Side-chain edits to a nanobody against a sigma-70 region 4 domain-containing protein

The binder covers a largely helical surface of an Anaerobacillus RNA polymerase sigma-70 region 4 domain-containing protein, where nonpolar side chains lie among glutamates. All structures, and all gains or losses of binding, come from computation rather than measurement. Numbering runs sequentially along each chain, without an antibody scheme.

Target: MIKTSISSEDSILFLEMTGWLESPNYKQKLYRRLPYVKILKDFKSDERKKFISIYNDMKYLLLDKEIDILDRLYGVNNEKCSSLREIGEWLGVGPGRVRQIRNKAETKMCREIKRRIVKAEELE

Starting nanobody, the initial baseline: EVQLLESGGGLVQPGGSLRLSCAASGRPLFRYRIGWFRQAPGKGREFVATIGPAGFGTYYGDSVKGRFTISRDNSKNTAYLQMNSLRAEDTAVYYCAAKHLLNTNYDPRGGYDYWGQGTQVTVSS

Predicted structure:
Amino acid sequence: MIKTSISSEDSILFLEMTGWLESPNYKQKLYRRLPYVKILKDFKSDERKKFISIYNDMKYLLLDKEIDILDRLYGVNNEKCSSLREIGEWLGVGPGRVRQIRNKAETKMCREIKRRIVKAEELE
Amino acid sequence: EVQLLESGGGLVQPGGSLRLSCAASGRPLFRYRIGWFRQAPGKGREFVATIGPAGFGTYYGDSVKGRFTISRDNSKNTAYLQMNSLRAEDTAVYYCAAKHLLNTNYDPRGGYDYWGQGTQVTVSS
């Protein structure tokens, strides 16, 4: 079977898991992050597999530093998801700076995904 | 436009259970946050539960938390409300509502644009 471009349904899963459907603000309320954290840590879940697939397709939008941080946060090529604090210690910066870089990187990906969703609906 | 049709209402004894369904047509449900609301006679519409387009972002009204569970099956274009431990005060018309995922009203409890006709739930001994 020939795979088409990024699935609209999987793209919407990504937006929801990053909390982008309920608030654009990166200093986000508890509920924005809970499903995100739980699903990413369940390395066998289908939802994680779809999330990581979308992330890999969106990596081209990101700087190398952003990819390094998100790979560790999402547990890509690793057996665990690192915390903001652990990444900050490893990079020699505070966890707040790591959070800012994550937020900027997620903005880039989510903005492109929203653009594609709007475009797809125009073609229907 | 998305159209919503509720079903599964009926008469049930206190302590009983019901499962409501909300079938969508016209548009894929996965593009919408889905909410359940209810309206008892002589009262305003009350928020019951909400679920995000991919099945996360769930919130419940205080009066139903722990007893009701919202879910969705996007492959069947349908959302559900499982109602357990029903009480007389749960008697109401229950409405399914939808809000497009790109709607700028970020309050998960409000801003719903599309509504079903409602289904009656009556909890009575």

Trial 1 is L29F+G57Y. Binder Leu29 has no stable contact, and Gly57 grazes target Glu16 and Glu22. The design is predicted to bind more tightly and becomes the baseline. Phe29 stays unengaged, while Tyr57 meets target Glu16, Glu22, Leu30 and Pro35 and forms a backbone hydrogen bond with Glu16, plausibly explaining the gain.

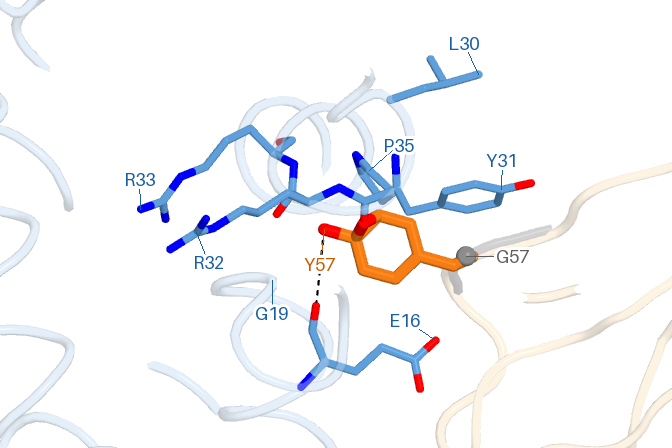
G57Y near target Glu16, Leu30 and Pro35, with the old side chain gray, the new one orange and target residues blue. The close-ups each come from a single predicted structure, whose polar contacts are dashed; the text counts only contacts that most of the models share.

Trial 2, G55E+Y57H, replaces two binder residues whose backbones hydrogen-bond to target Glu16. Binding is predicted to be far weaker. No reliable complex emerges, though a new carboxylate beside Glu16 could be repelled.

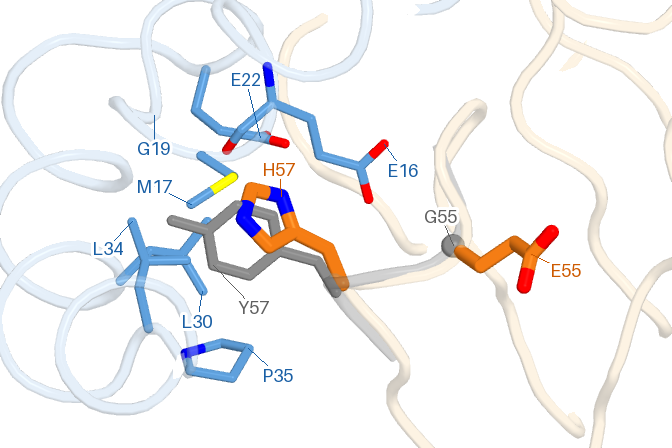
Y57H+G55E with target Glu16, Met17 and Pro35.

In trial 3, R31H+R33F+A54N, binder Arg31 starts salt-bridged to target Glu121 and Glu124, Arg33 skims Leu21 and Glu22, and Ala54 rests against Leu13 and Glu16. The combination is predicted to be severely damaging. The binder shifts, His31 hydrogen-bonds to Glu121, Phe33 disengages and Asn54 loses packing against Glu16. Forfeited charge pairing probably contributes.

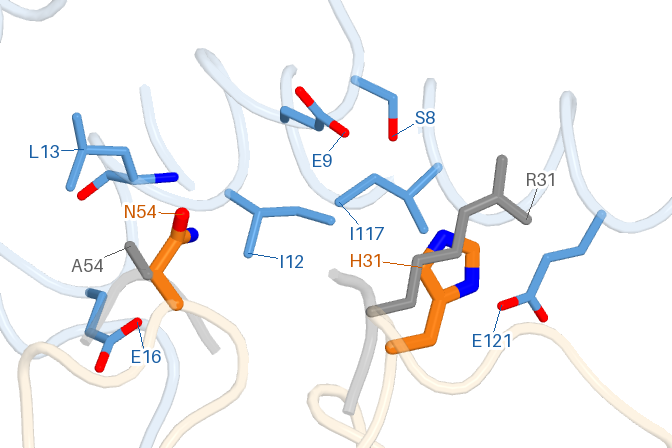
R31H+A54N with target Leu13, Glu16 and Glu121.

Trial 4, G55L+Y57L, alters the binder's glycine bonded to target Glu16 and its tyrosine spanning Glu16 to Pro35. This variant is predicted to bind more weakly. Leu55 reaches target Leu13, Met17 and Ile39, but the binder moves and Leu57 loses Glu16, suggesting that the added bulk displaces CDR2.

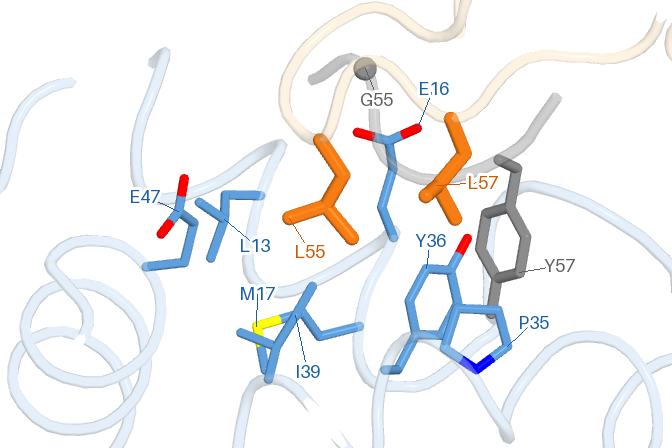
Y57L+G55L with target Glu16, Met17 and Ile39.

Trial 5 is R27Y+F30A+L102Q. Binder Arg27 pairs with target Glu121 and Glu124, Phe30 covers Ser8, Glu9 and Ile12, and Leu102 lies against Lys114, Ile117 and Val118. Together the edits are predicted to be damaging. Tyr27 disengages, Ala30 only brushes Ile12 and Gln102 loses Ile117, so reduced nonpolar burial is one likely cost.

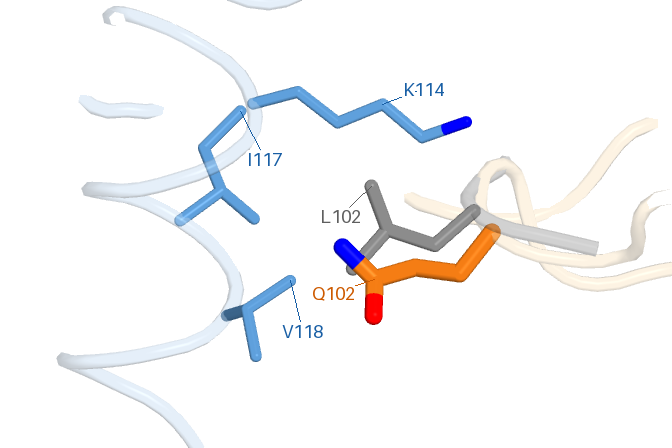
L102Q with target Lys114, Ile117 and Val118.

Trial 6, Y57G+L102F+P108S, changes binder Tyr57 beside target Glu16, Leu102 beside Ile117 and the unengaged Pro108. The set is predicted to be tolerated, without benefit, and the baseline stays. Gly57 keeps none of the tyrosine's contacts, while Phe102 adds target Leu15 and Leu21; loss and gain may cancel.

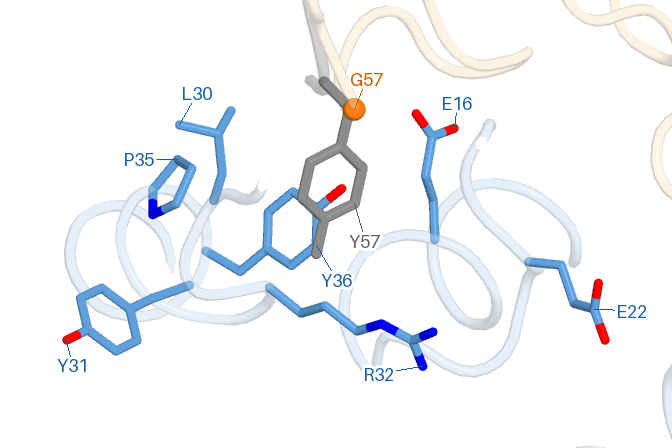
Y57G with target Glu16, Pro35 and Tyr36.

For trial 7, R31P+Y57F+Y59R, the outgoing binder residues are the salt-bridging Arg31, Tyr57 against target Glu16, and an unengaged Tyr59. The result is predicted to bind more weakly. Phe57 retains much of the tyrosine's footprint and Arg59 skims target Tyr26. Pro31 scarcely reaches Ile12 and Glu121, making it the likeliest cause.

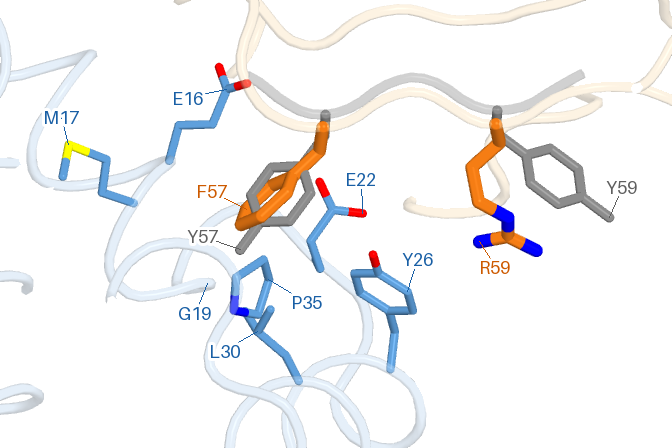
Y57F+Y59R with target Glu16, Tyr26 and Pro35.

Trial 8 is R33L+P53T+Y59W. Binder Pro53 sits against target Ile12 and Leu21, Arg33 lightly touches Leu21 and Glu22, and Tyr59 is free. Much weaker binding is predicted. The complex cannot be modelled confidently, so contacts offer no explanation.

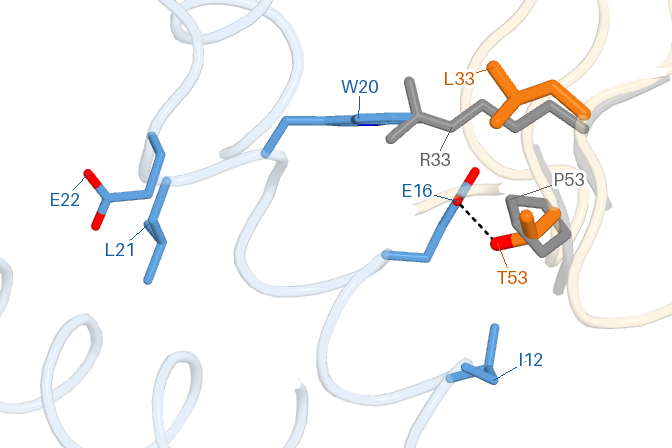
P53T+R33L with target Ile12, Leu21 and Glu22.

Trial 9, R31H+G52H+F56K, involves binder Arg31 at target Glu121 and Glu124, Gly52 grazing Glu16, and Phe56 against Leu13, Glu16, Met17, Ile39 and Glu47. It is predicted to be highly damaging. No dependable arrangement appears, although lysine seems ill suited to the phenylalanine's largely nonpolar surroundings.

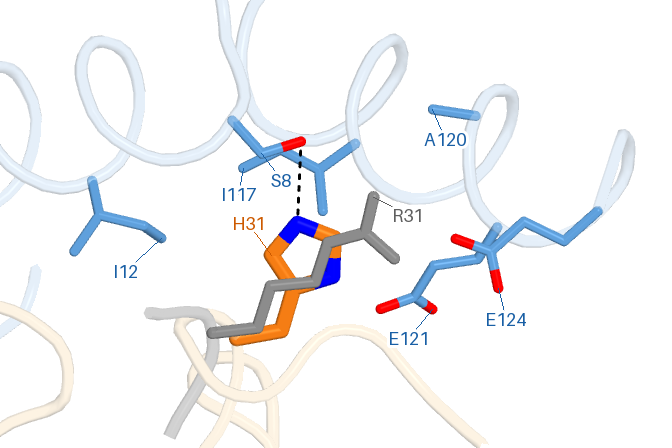
R31H with target Glu121 and Glu124.

Trial 10 makes F56L alone, at that same binder position against target Leu13, Met17 and Ile39. The edit is predicted to be advantageous and joins the baseline. Leu56 keeps those partners and the backbone bond to Glu16 but leaves Glu47. A smaller aliphatic group may fit better, though no added contact accounts for the gain.

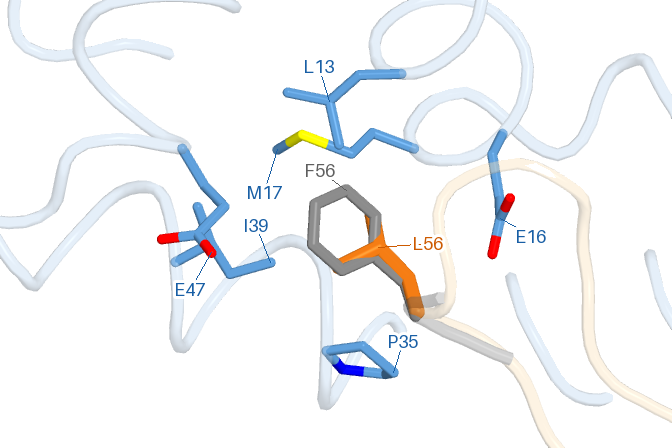
F56L with target Leu13, Met17, Ile39 and Glu47.

In trial 11, R27K+G52P+Y59L, binder Arg27 begins paired with target Glu124, Gly52 close to Glu16 and Tyr59 against Tyr26. Predicted binding is about unchanged, and the edits are not kept. Lys27 and Leu59 disengage while Pro52 meets Glu16, suggesting that the lost contacts are dispensable or offset.

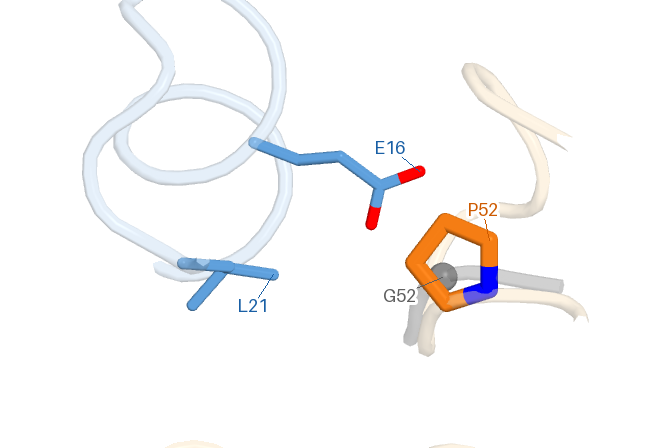
G52P with target Glu16 and Leu21.

Trial 12 is A54S+Y57N. Binder Ala54 touches target Leu13 and Glu16, while Tyr57 contacts Glu16, Leu30 and Pro35 and hydrogen-bonds to the Glu16 and Met17 backbone. The pair is predicted to be damaging. Ser54 bonds to the Leu13 backbone but loses Glu16 packing, and Asn57 retains only Glu16. The new polar bond apparently cannot repay these losses.

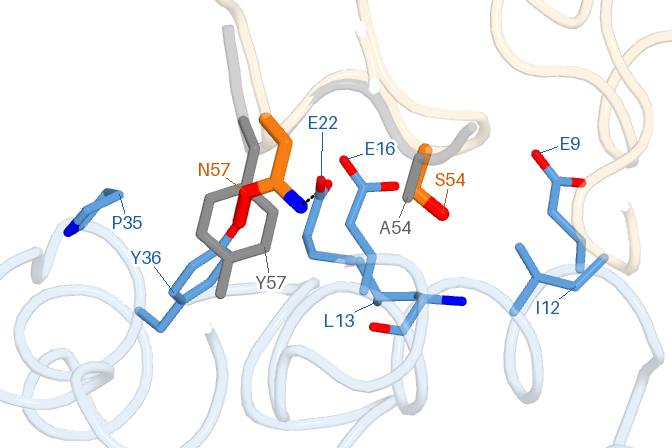
Y57N+A54S with target Leu13, Glu16 and Pro35.

Trial 13, R31Y+Y57T+L102F, replaces binder Arg31 at target Glu121 and Glu124, Tyr57 at Glu16, Leu30 and Pro35, and Leu102 at Lys114 and Ile117. Predicted to bind more tightly, it becomes the baseline. Tyr31 lies against Ile12, Ile117, Glu121 and Glu124, hydrogen-bonding to the last; Thr57 gains a side-chain bond to Glu16; and Phe102 adds Leu15, Leu21 and Val118. Broader nonpolar burial probably helps, but no edit is isolated.

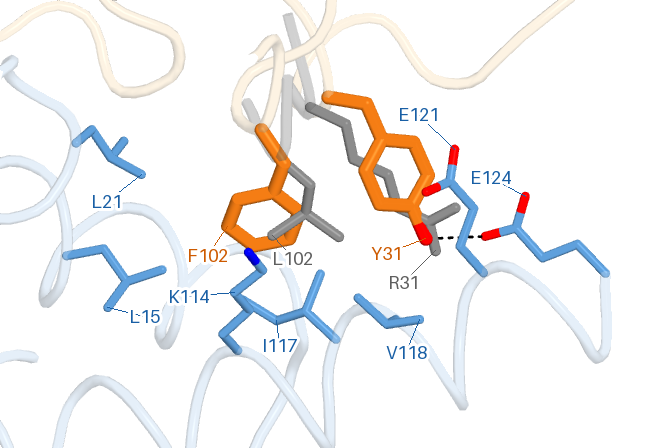
R31Y+L102F with target Leu15, Ile117 and Glu124.

Trial 14 is F30H+T104P+N105D. Binder Phe30 touches target Glu9 and Ile12, whereas Thr104 and Asn105 lack stable contacts. The edits are predicted to be advantageous and are carried forward. His30 keeps the same partners, the other two stay unengaged, and binder Tyr59 gains target Glu22. These contacts do not clearly explain the improvement.

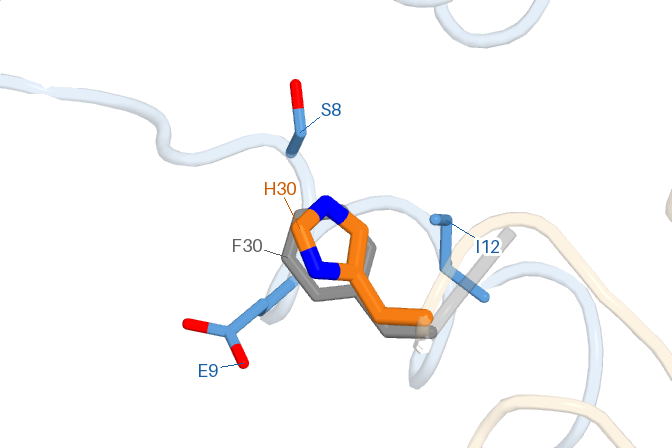
F30H with target Ser8, Glu9 and Ile12.

Trial 15, Y32F+A54K+F102W, alters binder Tyr32, which skims target Glu121, Ala54 against Leu13 and Glu16, and Phe102 between Leu21 and Ile117. This design is predicted to bind more weakly. Phe32 disengages, Lys54 trades packing against Glu16 for Ile12, and Trp102 loses Leu21. The larger side chains may fit less well.

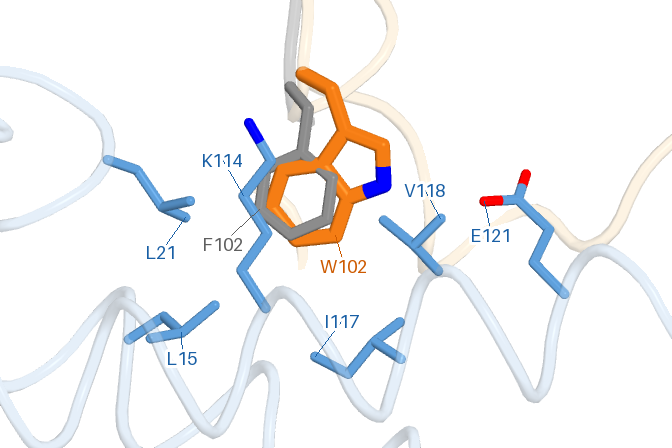
F102W with target Leu15, Leu21 and Ile117.

Trial 16, P53H, changes only the binder proline against target Ile12 and Leu21. It is predicted to bind far more weakly. His53 keeps both partners and adds a backbone bond to Glu16, but binder Tyr31 loses target Glu124. Proline's compact, rigid ring may be needed to seat the loops.

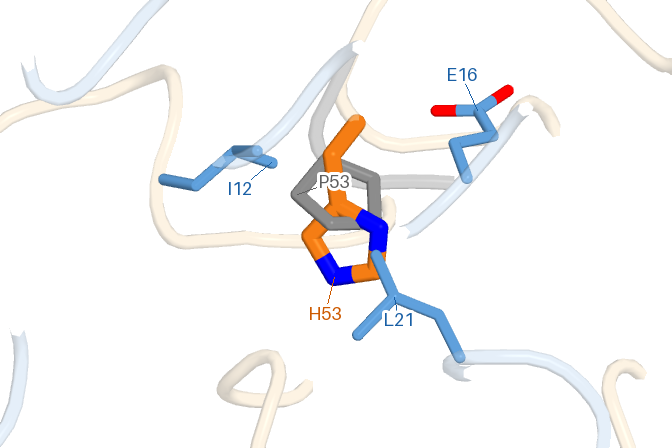
P53H with target Ile12, Glu16 and Leu21.

Trial 17, L101F, changes the binder leucine that also meets target Ile12 and Leu21. The edit is predicted to be severely damaging. Phe101 additionally reaches Leu15 and Ile117, yet binder His30 loses target Ile12 and binder Tyr31 loses target Glu124. The ring probably crowds CDR1 aside.

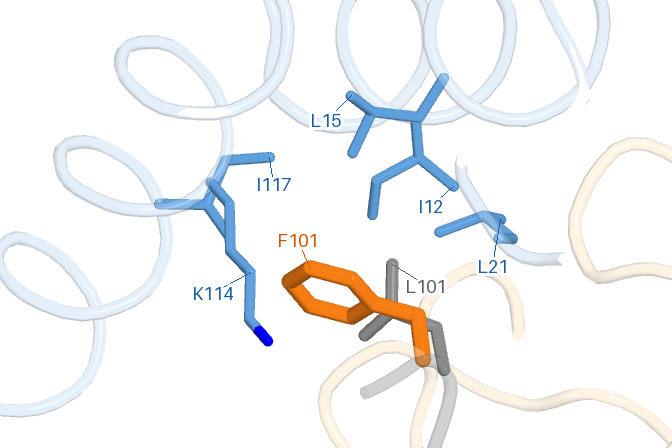
L101F with target Ile12, Leu15, Leu21 and Ile117.

The best design is that of trial 14, carrying L29F+F30H+R31Y+F56L+G57T+L102F+T104P+N105D. It has a confidently modelled interface and is predicted to bind far more tightly than the start.

Final sequence: EVQLLESGGGLVQPGGSLRLSCAASGRPFHYYRIGWFRQAPGKGREFVATIGPAGLTTYYGDSVKGRFTISRDNSKNTAYLQMNSLRAEDTAVYYCAAKHLFNPDYDPRGGYDYWGQGTQVTVSS

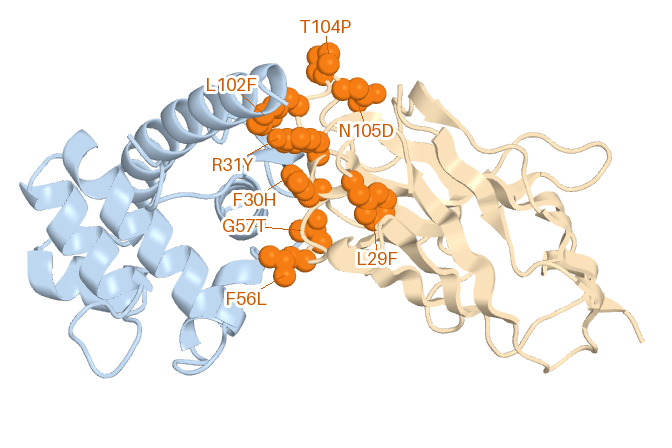
The final complex, with target pale blue, binder pale orange and side chains differing from the start as orange spheres.

The predictions favor closely fitted nonpolar groups at the centre: binder Pro53 and Leu101 against target Ile12 and Leu21, and binder Leu56 against target Leu13, Met17 and Ile39. Single edits support these choices. Evidence from combined edits favors binder Phe102 bridging target Leu15, Leu21 and Ile117, and binder Tyr31 offering a ring to target Ile12 and Ile117 and a hydrogen bond to Glu124.

Target Glu16 is held by the backbones of binder Ala54, Leu56 and Thr57, and by the threonine's side chain. The other glutamates take polar partners in the final model: binder Arg33 and Tyr59 at target Glu22, and binder Arg27 and His100 at target Glu121. The predictions argue most directly against bulkier residues at binder positions 53 and 101 and, less conclusively, against replacing Ala54 or Gly55 or putting charge at 56. Extra contacts bring little when they displace those of neighbouring residues.